# Shaping a nanobody against PqqD

A phenylalanine on one helix of the target was the landmark of this site, lying among other nonpolar side chains and close to a loop bearing aspartate, lysine, cysteine and histidine. The target was coenzyme PQQ synthesis protein D (PqqD) from Shimia, possibly a single domain of it, and the binder was a nanobody of 121 residues. Every structure and every verdict on binding below came from computation, not from experiment.

Target sequence: MKNVGYQNASLCWQAARECSVETNSKGAILTERACGTRHYLNATAAIVYLLCDKCHSTEDIAGFIAEQFSLENLPIDDVQGALDQLQAKGLIQRG

Starting nanobody: QVQLVESGGGLVQAGGSLRLSCAASGFTFITIATHWYRQAPGKEREWVAAISSRYGRTHYADSVKGRFTISRDNAKNTVYLQMNSLKPEDTAVYYCNVREFDWRSLSLSYWGQGTQVTVSA

Co-folded model of the target and the binder:
Amino acid sequence: MKNVGYQNASLCWQAARECSVETNSKGAILTERACGTRHYLNATAAIVYLLCDKCHSTEDIAGFIAEQFSLENLPIDDVQGALDQLQAKGLIQRG
Amino acid sequence: QVQLVESGGGLVQAGGSLRLSCAASGFTFITIATHWYRQAPGKEREWVAAISSRYGRTHYADSVKGRFTISRDNAKNTVYLQMNSLKPEDTAVYYCNVREFDWRSLSLSYWGQGTQVTVSA
């Protein structure tokens, strides 16, 4: 299957800064490589951040979470809230 | 354990085409995405393209847009990079990178050994 999804590239999220990522059962700690600033993310925000990998849109992230947690409805609002917070911290950007 | 084998590299004249393959095996978790990177001698590794595993969404570096196409064959567990209109600047070792979801570490990353692409003028 060729050329699937080509026109959707601008909808993707990506990291805006290089960070090391440490995870545990309750979330993640991100450490910015340039300055050492640490960010503490709950489990949902950590999963959202890791899916900001240049090939997932907001809807793709919500769909992934719905599948992994067997949710009946897509958690678009919760995912958008997490994205807004990550973006406000300068950790992610649109592609 | 995930194992990745890249293939399809070789020597080609400028303007020509090659199709790279990244065959993956040993998945024990949910795959997230496959990326292609390349590295020319003496240069840093450069991101080229990505495809999400479940949704097929693609993204390309500006330098390859319109010339390269990434795709996935789920039945063969293989990701392809179709490279058209090749230029000498595309000469590099091409690596595939597979990311998997894991509840304990949230994300695992695997790399292949690479395949050489050489584009002659």

Numbering runs sequentially along each chain rather than by an antibody scheme. All mutations were in the binder, whose three variable loops are CDR1, CDR2 and CDR3.

In the starting model, the binder's CDR2 lay along target residues K54 to S57 and reached the helix carrying D60, that phenylalanine (F64) and E67. CDR3 met the target's I47, L50, F64 and F69. Each design was made from the best design so far and compared with it.

## Design 1

The predicted outcome of T to L at position 58 was a large loss of binding. Binder T58, in CDR2, had made no stable contact with the target, yet the leucine variant could not be placed reliably. The contacts did not explain this, and the mutation was dropped.

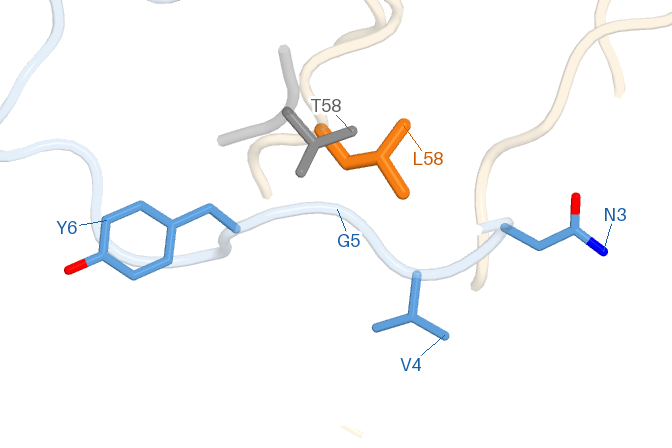
T to L at position 58 near target N3, V4, G5 and Y6, with the old side chain gray, the new one orange and target residues blue. Here and below, any dashes link polar atoms that lie close in one sampled model; only those that persist from model to model count as bonds in the text.

## Design 2

Were R to S at position 54 and L to G at position 106 made together, recognition of the target was expected to deteriorate sharply. Binder R54, in CDR2, had formed a salt bridge with target E67, while L106, in CDR3, had grazed target T23, A46, I47 and L50. No dependable complex emerged. Either the lost charge or the flexibility of glycine could have been responsible, and neither mutation was kept.

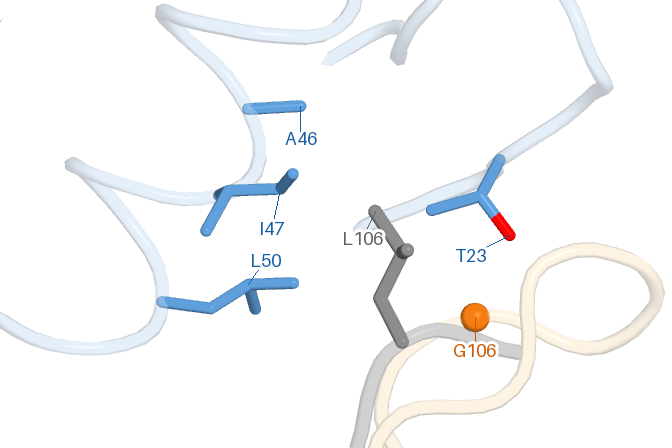
L to G at position 106, with target T23, A46, I47 and L50.

## Design 3

With S to D at position 52, the modelled association seemed to deteriorate greatly. This CDR2 serine had rested against target C55 and H56, and the variant had no trustworthy binding arrangement. A charged carboxylate may have been hard to bury where a small, neutral side chain had fitted. Serine stayed.

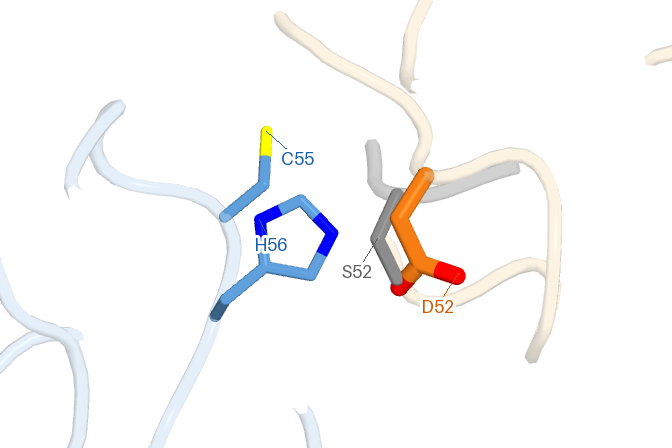
S to D at position 52, with target C55 and H56.

## Design 4

I to F at position 30 greatly weakened predicted binding. The CDR1 isoleucine had only brushed target F64 and Q68, and with phenylalanine the binder found no convincing placement. The rigid ring may have been too bulky for this edge of the site, and it was discarded.

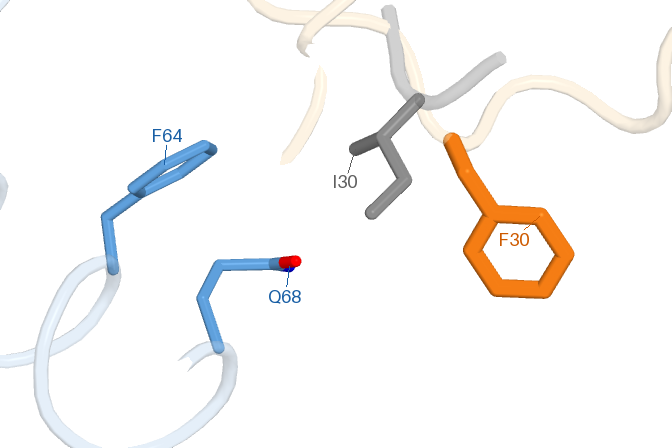
I to F at position 30, with target F64 and Q68.

## Design 5

The computed outcome of L to S at position 106 was a large loss of binding, with no reliable complex. Although the leucine had only lightly touched target T23, A46, I47 and L50, this lone mutation suggested that it helped cover that largely nonpolar patch. The starting nanobody remained the best design so far.

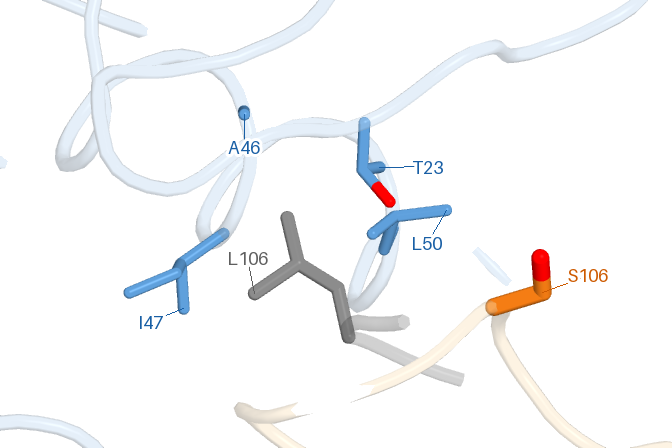
L to S at position 106, laid onto the earlier design's pose, with target T23, A46, I47 and L50.

## Design 6

Were R to T at position 57 and R to E at position 99 combined, recognition was predicted to deteriorate severely. Binder R57, in CDR2, had touched target C12 and C55, hydrogen-bonded to S57 and formed a salt bridge with D60. Binder R99, in CDR3, had paired with target D53 and bonded to the backbone of L50.

The variant could not be positioned with confidence. Removing positive partners for both aspartates, and putting a negative charge near one, plausibly spoiled the electrostatic match, though the two effects could not be separated. Both arginines were retained.

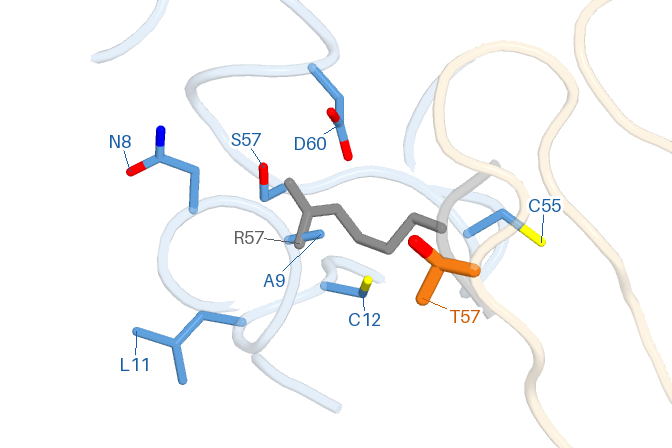
R to T at position 57, with target residues including C12, C55, S57 and D60.

## Design 7

With R to S at position 54, F to L at position 101, L to Q at position 106 and S to A at position 107, the predicted association seemed far weaker. Besides R54 and L106, this set replaced binder F101, which had leaned on target I47 and F64, and binder S107, which had met target L50. No credible complex remained. CDR3 may have lost too much nonpolar surface, but no single mutation could be blamed, and all were dropped.

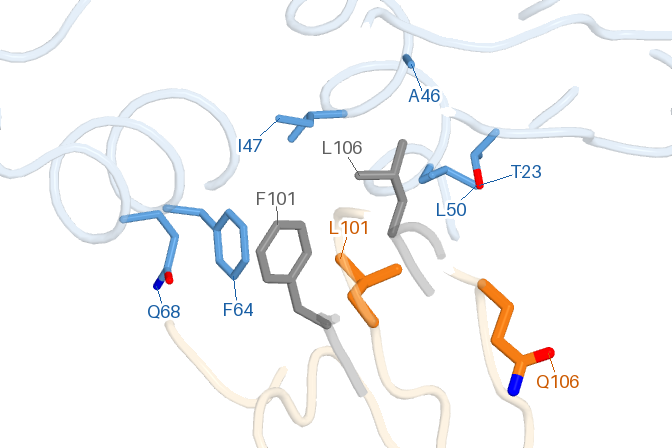
F to L at position 101 and L to Q at position 106, laid onto the earlier design's pose, with target residues including I47, L50 and F64.

## Design 8

R to E at position 104 improved predicted binding. The backbone of this CDR3 residue had hydrogen-bonded to target T23, and afterwards it bonded to the backbone of target S25. Elsewhere, binder Y55 lost its bond to the backbone of target D60.

Because position 104 bonded through its main chain in both cases, the contacts did not show why glutamate helped. The charge reversal may have let the loop settle differently. This became the best design so far.

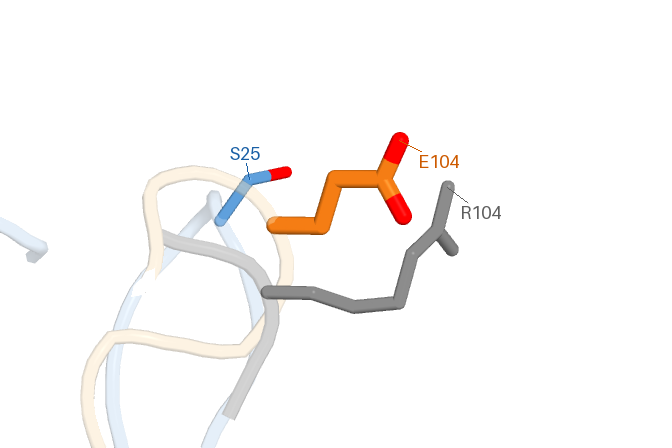
R to E at position 104, with target S25.

## Design 9

The predicted outcome of I to V at position 51 together with R to N at position 99 was a loss of binding. At CDR2 position 51, either residue merely skimmed target C55. Binder N99, however, lost the arginine's hydrogen bond to the backbone of target L50 and found no steady replacement. Binder I32 also left target F64, and binder L106 left target I47. Asparagine's shorter reach was the likelier cause, although it was not tested alone. The pair was set aside.

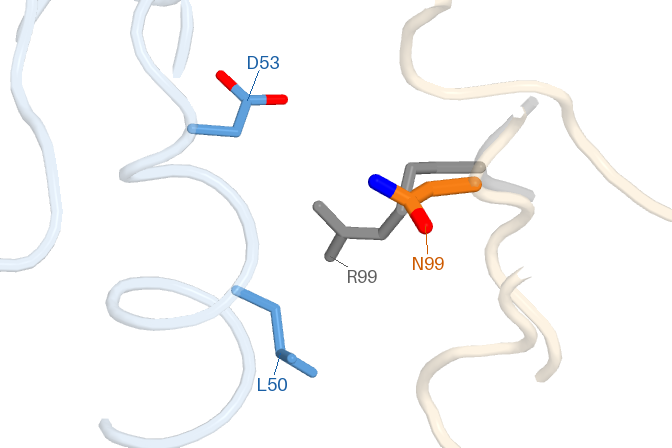
R to N at position 99, with target L50 and D53.

## Design 10

Were L to Y at position 106 made alone, recognition was expected to deteriorate sharply. In the best design so far, this leucine had nestled against target T23, N24, G27, I47 and L50, whereas the tyrosine variant gave no dependable complex. The larger ring may not have been accommodated as the binder then sat, so leucine was kept.

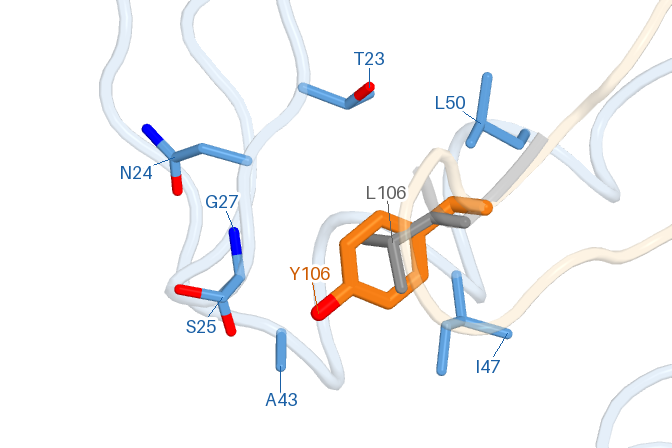
L to Y at position 106, with target residues including T23, N24, G27, I47 and L50.

## Design 11

With I to T at position 30, the modelled association seemed to hold. Isoleucine had lain against target Q68, and threonine lay against target F64 instead. One contact replaced another, suggesting that a compact, branched side chain fitted here whether polar or not. The best design so far was unchanged.

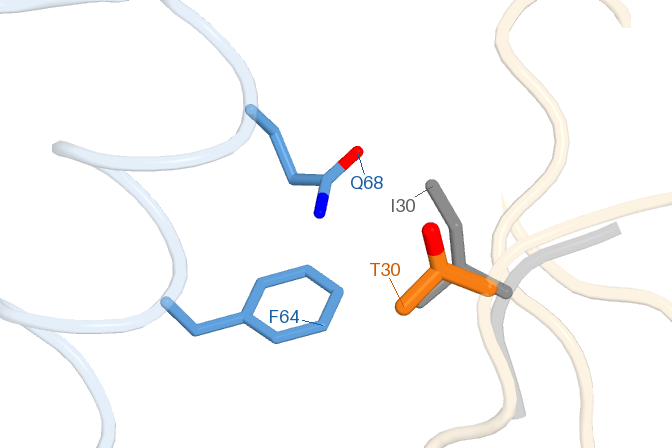
I to T at position 30, with target F64 and Q68.

## Design 12

A to S at position 33 combined with W to R at position 103 improved predicted binding. In CDR1, alanine had scarcely reached target D53, C55 and H56, but the serine hydroxyl could donate a hydrogen bond, and S33 bonded to D53. In CDR3, tryptophan had covered target Q68 and F69, while arginine retained only F69.

Elsewhere, binder I30 gained contact with target F64, binder I32 reached target L51, and binder S52 hydrogen-bonded to target H56. Binder R54 stopped lying against target E67 but kept their salt bridge. The new polar bonds offered a reasonable explanation, although neither mutation could be credited separately. Both were carried forward.

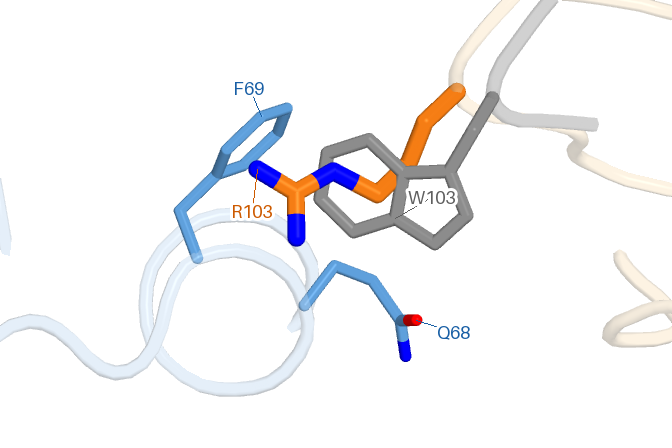
W to R at position 103, with target Q68 and F69.

## Design 13

The computed outcome of I to T at position 30, R to V at position 54, H to E at position 59 and L to Y at position 106 was a gain in binding. Binder T30 kept the isoleucine's contacts with target F64 and Q68 and added a hydrogen bond to Q68. Binder V54 still touched target F64 but gave up the salt bridge to E67. In CDR2, H59 had met target A9 and K54 and bonded to the K54 backbone. Its replacement, E59, bonded to target S10 and lay against C12 and K54.

Binder Y106 spread across target T23, G27, A43, A46, I47 and L50 and hydrogen-bonded to the backbone of N24, S25 and G27, while binder E104 lost its bond to target S25. Tyrosine's nonpolar ring and polar tip suited a greasy patch bordered by exposed backbone. Yet the same mutation had fared very badly in design 10, so its value apparently depended on the surrounding sequence. All four mutations entered the best design so far, with the credit undivided.

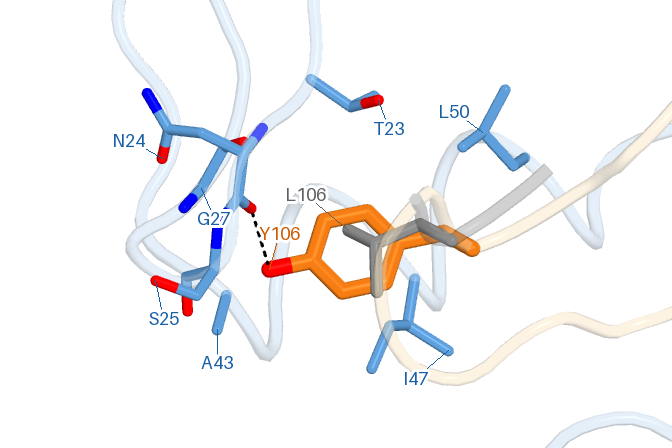
L to Y at position 106, with target T23, N24, S25, G27, A43, I47 and L50.

## Design 14

Were S to G at position 52 and R to K at position 103 both made, recognition was predicted to deteriorate. Glycine lost the serine's hydrogen bond to target H56 and made only faint contact with C55 and H56. Binder K103 stayed against target F69 and added a bond to the backbone of Q68, and the backbone of binder I32 bonded to target H56.

Binder Y55, however, lost its contact with target H56 and its bonds to the backbone of D60 and F64. A loosened CDR2 may have outweighed the new bonds. Neither mutation was kept.

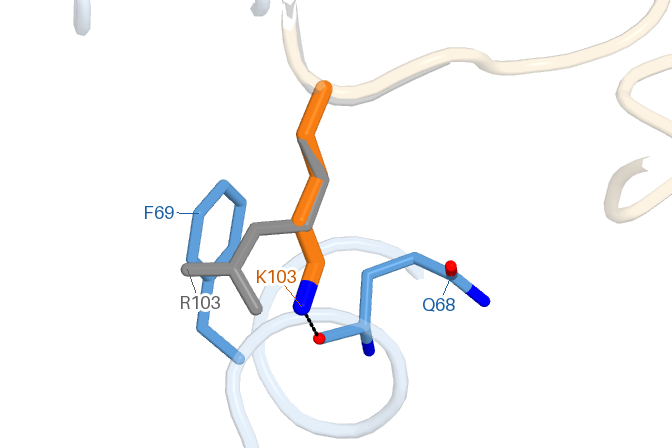
R to K at position 103, with target Q68 and F69.

## Design 15

With F to Y at position 101 and Y to S at position 106, the predicted association seemed to deteriorate. The ring at binder position 101 still met target F64 and Q68 but exchanged F69 for I47. Binder S106 touched and hydrogen-bonded to target T23 alone, abandoning the rest of the tyrosine's footprint. Binder T30 also lost target Q68, and binder I32 lost target F64. Uncovering the nonpolar patch probably contributed, in keeping with design 5, although position 101 changed too. The pair was rejected.

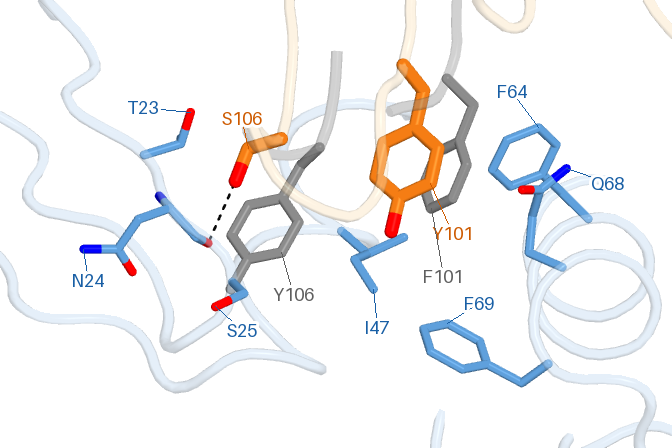
Y to S at position 106 and F to Y at position 101, with target residues including T23, I47, F64, Q68 and F69.

## Design 16

S to R at position 33, S to G at position 105, Y to P at position 106 and S to F at position 107 together greatly weakened predicted binding. Binder S33 had bonded to target D53, the backbone of binder S105 had bonded to target T23, and binder S107 had just reached target L50. Those residues and Y106 were replaced at once, and no reliable complex resulted. Glycine beside proline could have reshaped CDR3, and arginine or phenylalanine could have crowded the interface. None was adopted.

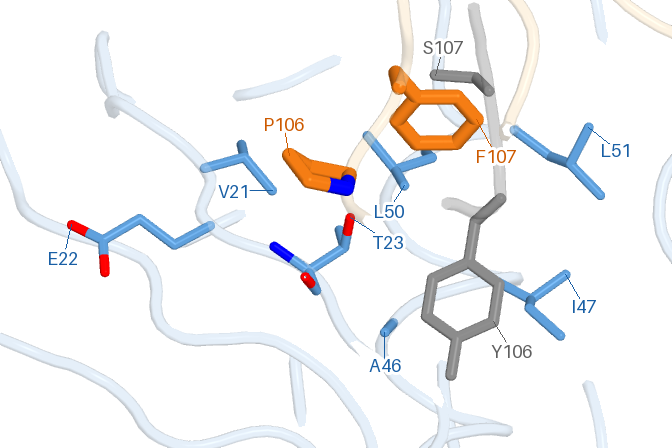
Y to P at position 106 and S to F at position 107, laid onto the earlier design's pose, with target residues including T23, A46, I47 and L50.

## Design 17

The predicted outcome of I to T at position 32 with Y to K at position 55 was a loss of binding. In CDR1, T32 kept the isoleucine's contacts with target L51 and F64 and added a backbone bond to target H56. In CDR2, Y55 had lain against target H56 and D60 and bonded to the backbone of D60 and F64. Lysine hardly reached D60, despite their opposite charges.

Binder V54 gained contact with target H56 and D60, and binder E59 with target C55. However, binder R57 left target C55, and binder R99 lost its salt bridge to target D53. Removal of the tyrosine seemed the likelier cause, though it was not isolated. Both mutations were dropped.

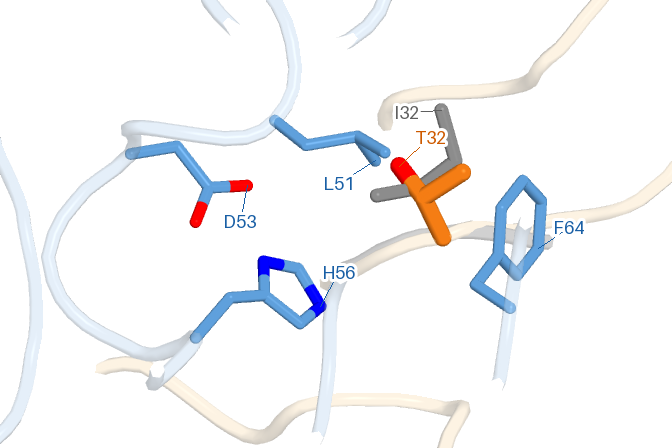
I to T at position 32, with target L51, D53, H56 and F64.

## The final design

Design 13 was the best overall, with a confidently modelled interface and far better predicted binding than the start. It carried the mutations of designs 8, 12 and 13.

Final nanobody: QVQLVESGGGLVQAGGSLRLSCAASGFTFTTISTHWYRQAPGKEREWVAAISSVYGRTEYADSVKGRFTISRDNAKNTVYLQMNSLKPEDTAVYYCNVREFDRESYSLSYWGQGTQVTVSA

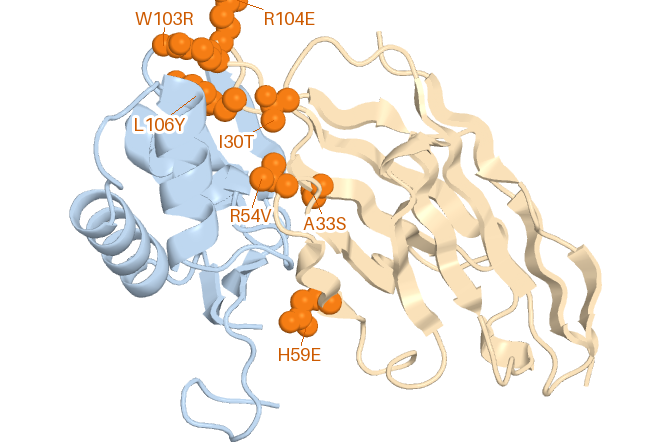
The final complex, with the target pale blue, the binder pale orange and side chains that differ from the start as orange spheres.

## What this target wanted from a binder

The predictions favored nonpolar cover for the target's helices, edged with hydrogen bonds. Binder I32 covered target L51 and F64, binder F101 covered target F64, Q68 and F69, and a compact T30 bonded to target Q68. Position 106 needed a substantial side chain over target I47 and L50: leucine at first, and tyrosine only in the company of other mutations.

Along the target's polar stretch, the models favored binder arginines at 57 and 99, opposite target D60 and D53. Small hydroxyl side chains at binder positions 33 and 52 bonded to target D53 and H56, and binder Y55 engaged the helix backbone. Glutamate at binder position 104 was the only mutation predicted to help on its own, while the salt bridge from binder position 54 and the tryptophan at 103 could be given up in combination with other changes.

The predictions argued against phenylalanine at binder position 30, aspartate at 52, serine at 106 and, for reasons the contacts left unexplained, leucine at 58. Designs that replaced binder Y55, R57 or R99 were also predicted to bind less well, although each of those replacements came with another mutation.